The target, a bacterial response regulatory domain-containing protein, had this sequence: MSQKILVVDDCRLTREITRDMLDEAGFEVVTAECALSANPLIEASPPPDLILMDVVLPDVSGDRKARRMKSREVSRTIPVVLISTKPRDELRRLARQSGADGFLQKPLSRSLLLEEINRLLSS

The starting binder was an antibody Fv: VH: QVQLQESGPGLVKPSQTLSLTCSFSGFSARLRGMGVGWIRQPSGKGLEWLAHILPLGIKFYNPSLKSRLTISKDTSKNQVSLKITSVTAADTAVYFCAHQNKFEPFFKYWGQGTLVTVSS VL: DIQMTQSTSSLSASVGDRVTITCRASQSVYSYLNWYQQKPGKAVKLLIYYASSLSSGVPSRFSGSGSGTDYTLTISSLQQEDFATYFCQQIYFDNRTFGQGTKLEIK

Predicted structure:
Amino acid sequence: MSQKILVVDDCRLTREITRDMLDEAGFEVVTAECALSANPLIEASPPPDLILMDVVLPDVSGDRKARRMKSREVSRTIPVVLISTKPRDELRRLARQSGADGFLQKPLSRSLLLEEINRLLSS
Amino acid sequence: QVQLQESGPGLVKPSQTLSLTCSFSGFSARLRGMGVGWIRQPSGKGLEWLAHILPLGIKFYNPSLKSRLTISKDTSKNQVSLKITSVTAADTAVYFCAHQNKFEPFFKYWGQGTLVTVSS
Amino acid sequence: DIQMTQSTSSLSASVGDRVTITCRASQSVYSYLNWYQQKPGKAVKLLIYYASSLSSGVPSRFSGSGSGTDYTLTISSLQQEDFATYFCQQIYFDNRTFGQGTKLEIK
Repeated sequence: MSQKILVVDDCRLTREITRDMLDEAGFEVVTAECALSANPLIEASPPPDLILMDVVLPDVSGDRKARRMKSREVSRTIPVVLISTKPRDELRRLARQSGADGFLQKPLSRSLLLEEINRLLSS
Repeated sequence: QVQLQESGPGLVKPSQTLSLTCSFSGFSARLRGMGVGWIRQPSGKGLEWLAHILPLGIKFYNPSLKSRLTISKDTSKNQVSLKITSVTAADTAVYFCAHQNKFEPFFKYWGQGTLVTVSS
Repeated sequence: DIQMTQSTSSLSASVGDRVTITCRASQSVYSYLNWYQQKPGKAVKLLIYYASSLSSGVPSRFSGSGSGTDYTLTISSLQQEDFATYFCQQIYFDNRTFGQGTKLEIK
């Protein structure tokens, strides 16, 4: 079975572009518009193999969502990559503080996105 | 310390296929978790990225050379190979392989390079 | 195609100097820019990745800065082992272009 990536981002265009990049690479993609609507997908059986989480979400910031996920047994082991337009040093700090497994600065490049996903899923 | 070793033919005639191999010491299990790339440098000139293969087998090629390049990985031999078809004098260069580890970006660890000359 | 320009091909400096090497992209590369050091007879060494992150094992006198199209490598107090050629590389666009290099020479 193909590996499943959850994309959490409130921008429809961003979700579609990211889906296209991941579909082309052979991943199964599911999407959510906010932290709340991501919950049933995170808690699904089977859960996503990796989550791309935008930091700026309409309800709860992605770094706070990632922190909560890492505190819960059901979601603790799912790799989380934070995505943001924030400066790279700030994004690194947010990832460290939240326990996120990686981070990427927007706008995303297809090759850099796939490199980060491959890095985290090939361990 | 990371150890990479390029091997290649030294001399290749125009129109032939250039084949290069990158070998890694002490990394048989870790090659599955690392990206590996190829870069070249013509004499007295700058560096040119050629190709990169990701841990799970996804490949990227320099678009200007894509039709001539093939990168492949043999994890049982702990090796990555690059082929360049239809070579010309413009392909004369020192060829480097390099890799990244799990936590750091591209090309952290480079080989010493191997010279390939294309001459009739 | 995106071009990476290091406007200075050669730079002379003395030990102890503060040295700045610049790199300009023809389009924004969104801080996806690396710096490398090359010495004759030695393996190429990654110094800075993603514009400003110091690679492990690299001395803290090296720093990177910049955004958009303009990027800078700084050596705060030049040491004898720092005389080398320095390359920038963008990794945002598919051709992953290197700059042509800046050779740092002893004055």

The site lay mainly along the target's last helix, from Arg110 to Ser122, and the stretch leading into it, around Pro107. Numbering runs sequentially along each chain, not by an antibody scheme. Binder residues carry VH or VL, and all others are the target's. Every structure and outcome here came from a computed prediction, not an experiment.

The first trial paired VH G33N with VL Y30S. VH Gly33 had only grazed Ser122, while VL Tyr30 had rested against Pro107. The modelled interface deteriorated, and the variant could not be placed reliably. Losing an aromatic ring against proline may have mattered, though either substitution could have been responsible.

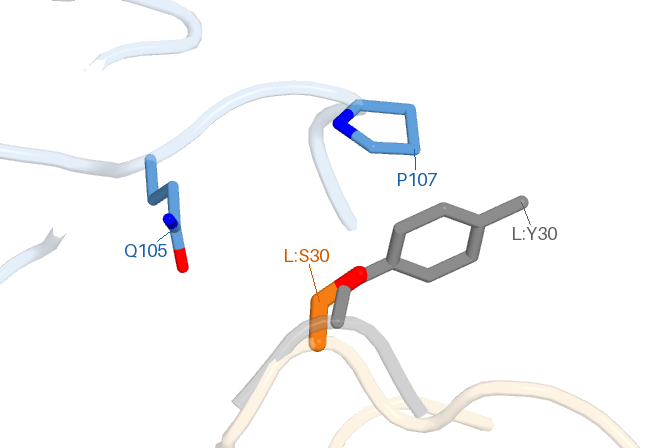
VL Y30S near Gln105 and Pro107, with the old side chain gray, the new one orange and target residues blue. Here and below, any dashes link polar atoms that lie close in one sampled model; only those that persist from model to model count as bonds in the text.

The second trial, again from the starting design, made VH F60L and VH F106K. The first phenylalanine had lain against Ser111 and Leu114, and the second had hardly reached Glu115. The pair was predicted to be advantageous and became the running best. Both new side chains met Glu115, and VH Lys106 formed a salt bridge with it. Elsewhere, VH Leu56 reached Leu121, VH Ile58 reached Phe27, and VL Tyr92 hydrogen-bonded to the Pro107 backbone, while VL Tyr32 lost its bond to the Gln105 backbone. A positive charge beside glutamate plausibly helped, but so might the wider resettling.

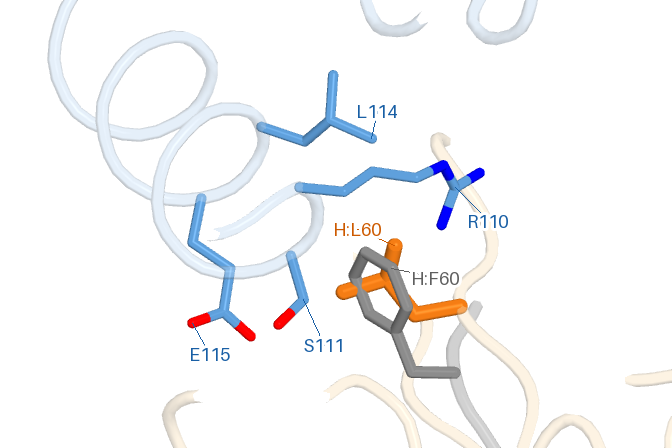
VH F60L with Arg110, Ser111, Leu114 and Glu115.

Next came VL Y30L and VL R96Y. The tyrosine had touched Pro107, and the arginine had made a hydrogen bond to Ser111 and a salt bridge to Glu115. The result was a large predicted loss, with no dependable structure to inspect. Tyrosine cannot replace arginine's charge, which offered one likely explanation.

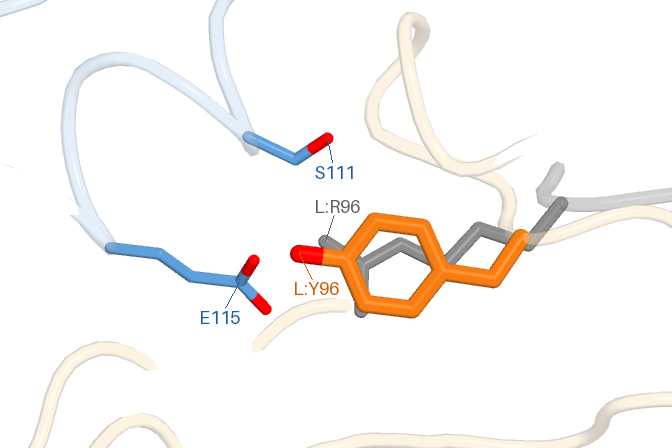
VL R96Y overlaid on the earlier pose, beside Ser111 and Glu115.

The fourth trial combined VH L56I, VL Y30L and VL Y50K. VH Leu56 had nestled against Asn118, Leu121 and Ser122, its backbone bonded to Asn118. The two tyrosines had contacted Pro107 and Arg88, respectively. This set was predicted to be severely damaging, and its placement was uncertain. Lysine near Arg88 might have been repelled, and isoleucine, which branches closer to the backbone, might have fitted poorly.

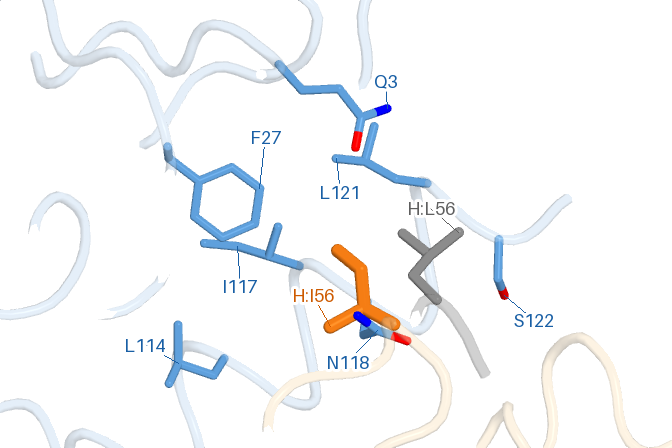
VH L56I on the earlier pose, among Phe27, Asn118, Leu121 and Ser122.

The fifth trial tried VL Y92H and VL D94T. VL Tyr92 had both touched and hydrogen-bonded to Pro107 and Ser109, and VL Asp94 had formed a salt bridge with Arg110. The modelled interface deteriorated sharply. No new contacts could be trusted, but a smaller, more polar ring and a missing negative charge may have loosened this loop's hold.

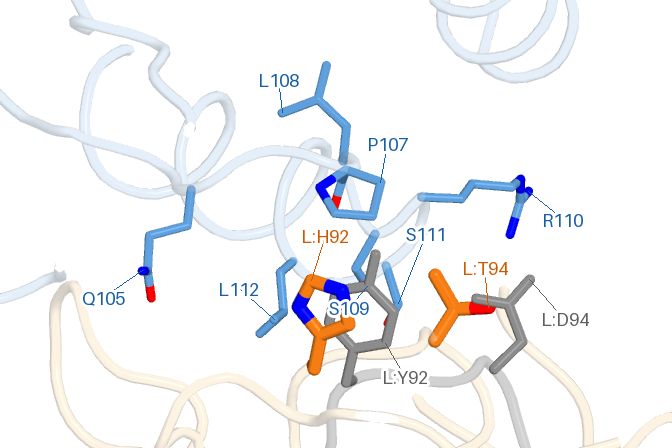
VL Y92H and VL D94T on the earlier pose, near Pro107, Ser109 and Arg110.

In the sixth trial, VH L60R replaced the leucine against Glu115, and VL D94L replaced the aspartate paired with Arg110. A large predicted loss followed, leaving the binding geometry unresolved. Arginine might have seemed a natural partner for Glu115, but its bulk, or the removal of the aspartate's charge, could have outweighed any attraction.

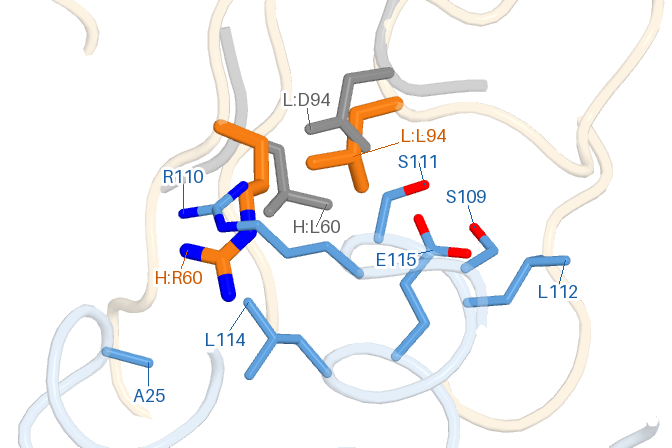
VH L60R and VL D94L on the earlier pose, near Arg110, Ser111 and Glu115.

The seventh trial exchanged one hydrophobic residue for another at two positions, through VH I58M and VH L60V. The old side chains had touched Phe27 and Glu115, respectively. The pair was predicted to be highly damaging, and no convincing arrangement emerged. Shape and reach, then, probably mattered at one or both positions.

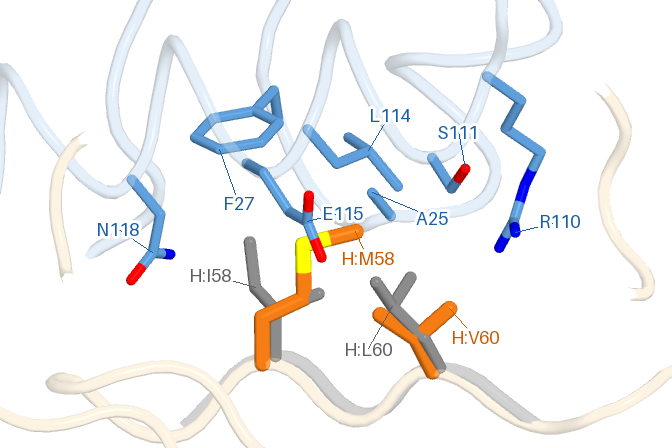
VH I58M and VH L60V on the earlier pose, with Phe27, Leu114 and Glu115.

The eighth trial made VH K102Q and VH F103P in the third heavy-chain loop. The lysine had only brushed Arg119, Ser122 and Ser123, and the phenylalanine had had no consistent partner. The modelled interface improved, and both substitutions were carried forward. VH Gln102 now lay against Arg119, while VH Pro103 lightly touched Glu116 and Arg119. Their neighbours changed too: VH Gln100 hydrogen-bonded to Glu115 and VH Glu104 formed a salt bridge with Arg88, although VH Lys106 let go of Glu115. Removing a positive charge near Arg119 and stiffening the loop with proline were both plausible contributors.

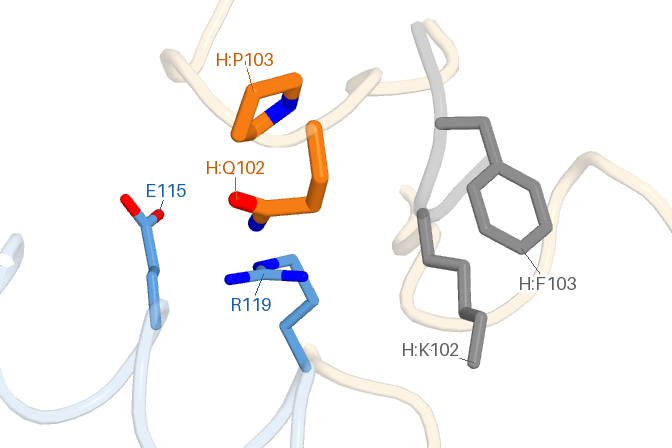
VH K102Q and VH F103P near Glu115 and Arg119, with the old binder overlaid on the new pose.

The ninth trial brought together VH L54N, VL D94Y and VL R96T. The leucine had leaned on Glu115 and Asn118. The aspartate and arginine had paired with Arg110 and Glu115, respectively, and both had bonded to Ser111. The predicted loss was large, and the complex could not be modelled with confidence. Giving up both salt bridges was a likely cost, though inseparable from the loss of leucine.

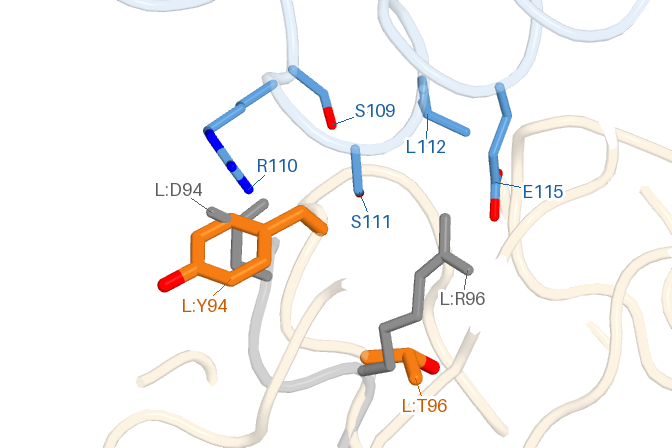
VL D94Y and VL R96T on the earlier pose, beside Arg110, Ser111 and Glu115.

The tenth trial made VH L54Y, VH L60H and VL Y50I. Between them, the leucines had covered Ser111, Glu115 and Asn118, while the tyrosine had lain against Arg88 and hydrogen-bonded to Gln105. The modelled interface deteriorated greatly, with no reliable pose. Rings in place of leucines may have crowded the helix, and isoleucine lacked tyrosine's flat face and hydroxyl.

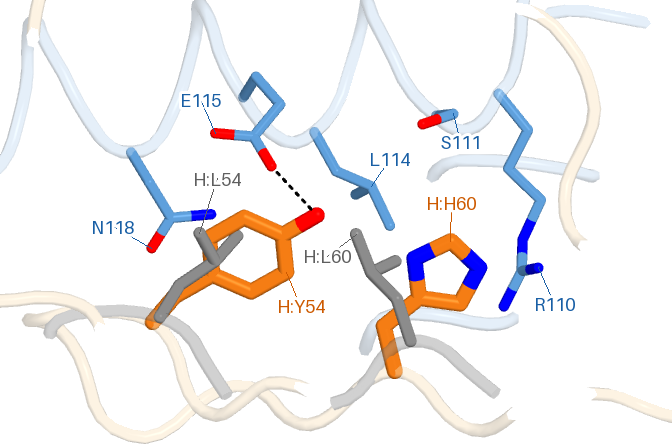
VH L54Y and VH L60H with Ser111, Leu114, Glu115 and Asn118.

The eleventh trial was a single substitution, VH Q100L, at a glutamine that had hydrogen-bonded to Glu115. It produced a predicted gain and became the running best. The leucine itself only skimmed Glu115, but VH Gln102 now touched that residue and bonded to its backbone, while VL Arg96 lost its bond to Ser111. Here the credit belonged to one substitution, which perhaps acted indirectly by letting the loop settle differently.

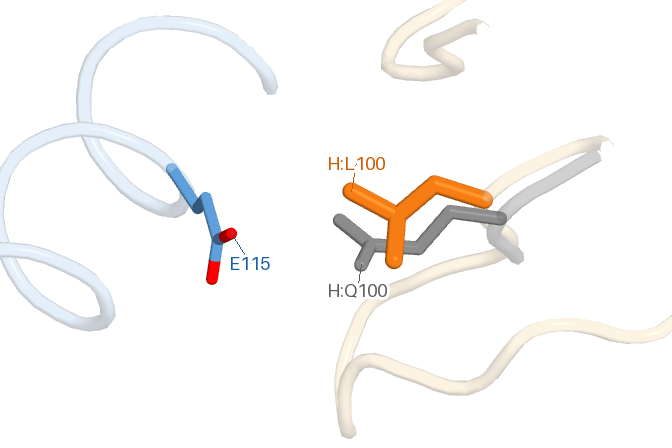
VH Q100L beside Glu115.

The twelfth trial paired VH I58Q with VL I91M. VH Ile58 had contacted Phe27, Leu114 and Asn118, whereas VL Ile91 had scarcely met Leu112. The pair was predicted to be tolerated, with no clear change, so the running best stayed. The glutamine still touched Phe27 and Leu114, and it hydrogen-bonded to Asn118 and the Ala25 backbone. The methionine remained peripheral. New polar bonds may simply have offset the loss of a hydrophobic side chain.

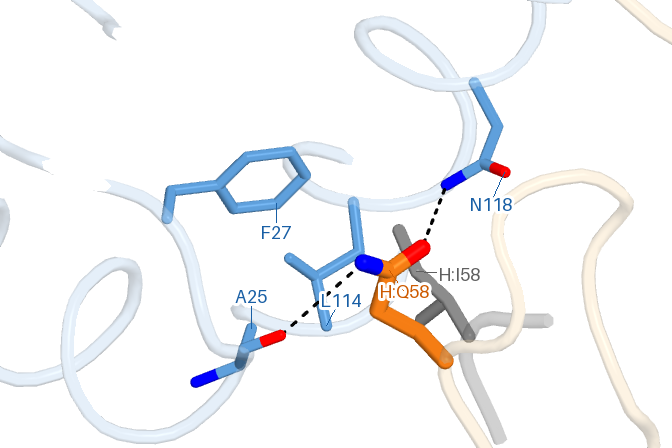
VH I58Q among Ala25, Phe27, Leu114 and Asn118.

The thirteenth trial made VH E104Y and VL Y92T. The glutamate had formed salt bridges with Arg88 and Arg92. The tyrosine had spread over Pro107, Ser109 and Leu112, bonding to the first two. This combination was predicted to be damaging. VH Tyr104 touched the target's Phe103 instead of the arginines, and VL Thr92 kept only its backbone bond to Ser109. Lost charge pairing and lost ring contacts could each have contributed.

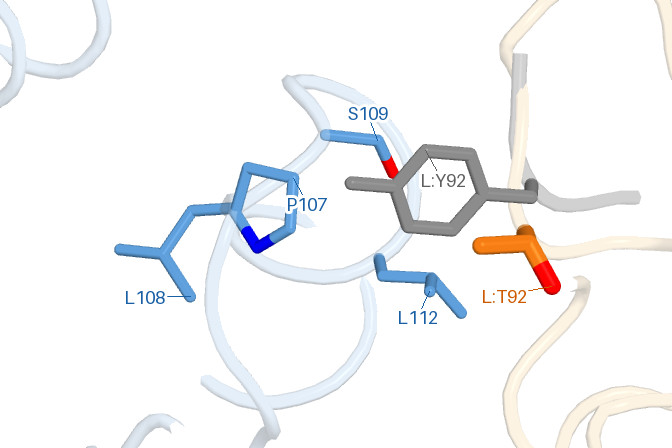
VL Y92T with Pro107, Leu108, Ser109 and Leu112.

The fourteenth trial combined VL S55Q, VL Y92F and VL N95S. Of the old residues, only the tyrosine had consistently engaged the target, again at Pro107, Ser109 and Leu112. The modelled interface improved, and all three substitutions were kept. VL Phe92 stayed against Pro107 and Ser109 and retained its backbone bond to Ser109, while the other two still had no regular partner. The bond to Pro107 disappeared, as did one from VL Tyr32 to Arg88. The hydroxyl thus seemed dispensable, but the contacts did not explain the gain.

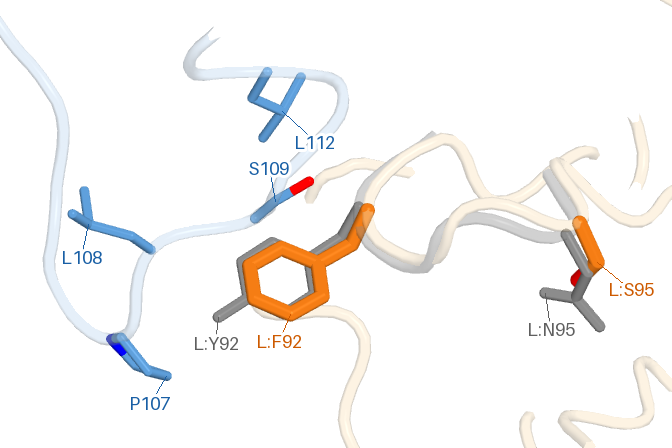
VL Y92F and VL N95S with Pro107, Leu108, Ser109 and Leu112.

The fifteenth trial, VH P105K, replaced a proline that had rested on Leu112. It brought a predicted loss. The lysine touched Leu112 and Glu115 and even formed a salt bridge with Glu116, and VL Arg96 regained its bond to Ser111. However, VH Leu100 lost its contact with Glu115, and VL Asp94 its bond to Ser111. Proline's restraint on the loop may have been worth more than the added charge pair.

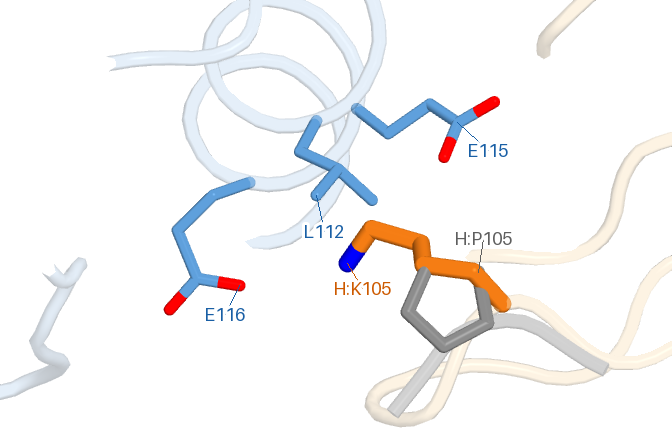
VH P105K near Leu112, Glu115 and Glu116.

The best design overall was therefore that of the fourteenth trial, a large predicted gain over the start, with a confidently modelled interface. It carried F60L, Q100L, K102Q, F103P and F106K in VH, and S55Q, Y92F and N95S in VL.

Its sequence was: VH: QVQLQESGPGLVKPSQTLSLTCSFSGFSARLRGMGVGWIRQPSGKGLEWLAHILPLGIKLYNPSLKSRLTISKDTSKNQVSLKITSVTAADTAVYFCAHLNQPEPKFKYWGQGTLVTVSS VL: DIQMTQSTSSLSASVGDRVTITCRASQSVYSYLNWYQQKPGKAVKLLIYYASSLQSGVPSRFSGSGSGTDYTLTISSLQQEDFATYFCQQIFFDSRTFGQGTKLEIK

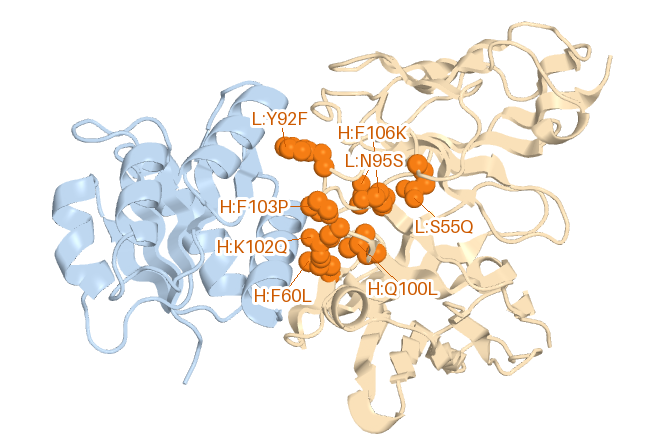
The whole final complex, with the target pale blue, the binder pale orange and side chains that differ from the start as orange spheres.

So what did this target want from a binder? Along its last helix, the predictions favored leucines at VH 54, 56 and 60, with either isoleucine or glutamine at VH 58 against Phe27. They favored matched charges: VL Arg96 for Glu115, VL Asp94 for Arg110, and VH Glu104 for Arg88 and Arg92. They favored aromatic rings at VL 30 and 92 against Pro107 and at VL 50 against Arg88, along with VH Leu100, a neutral VH Gln102 beside Arg119, and VH Pro105 on Leu112.

The changes to avoid, by these predictions, were removing those charges, shrinking those rings, reshaping the leucines along the helix, and trading that proline for lysine. Only the preferences at VH 100 and 105 were tested in isolation, and the rest were inferred from substitutions made together.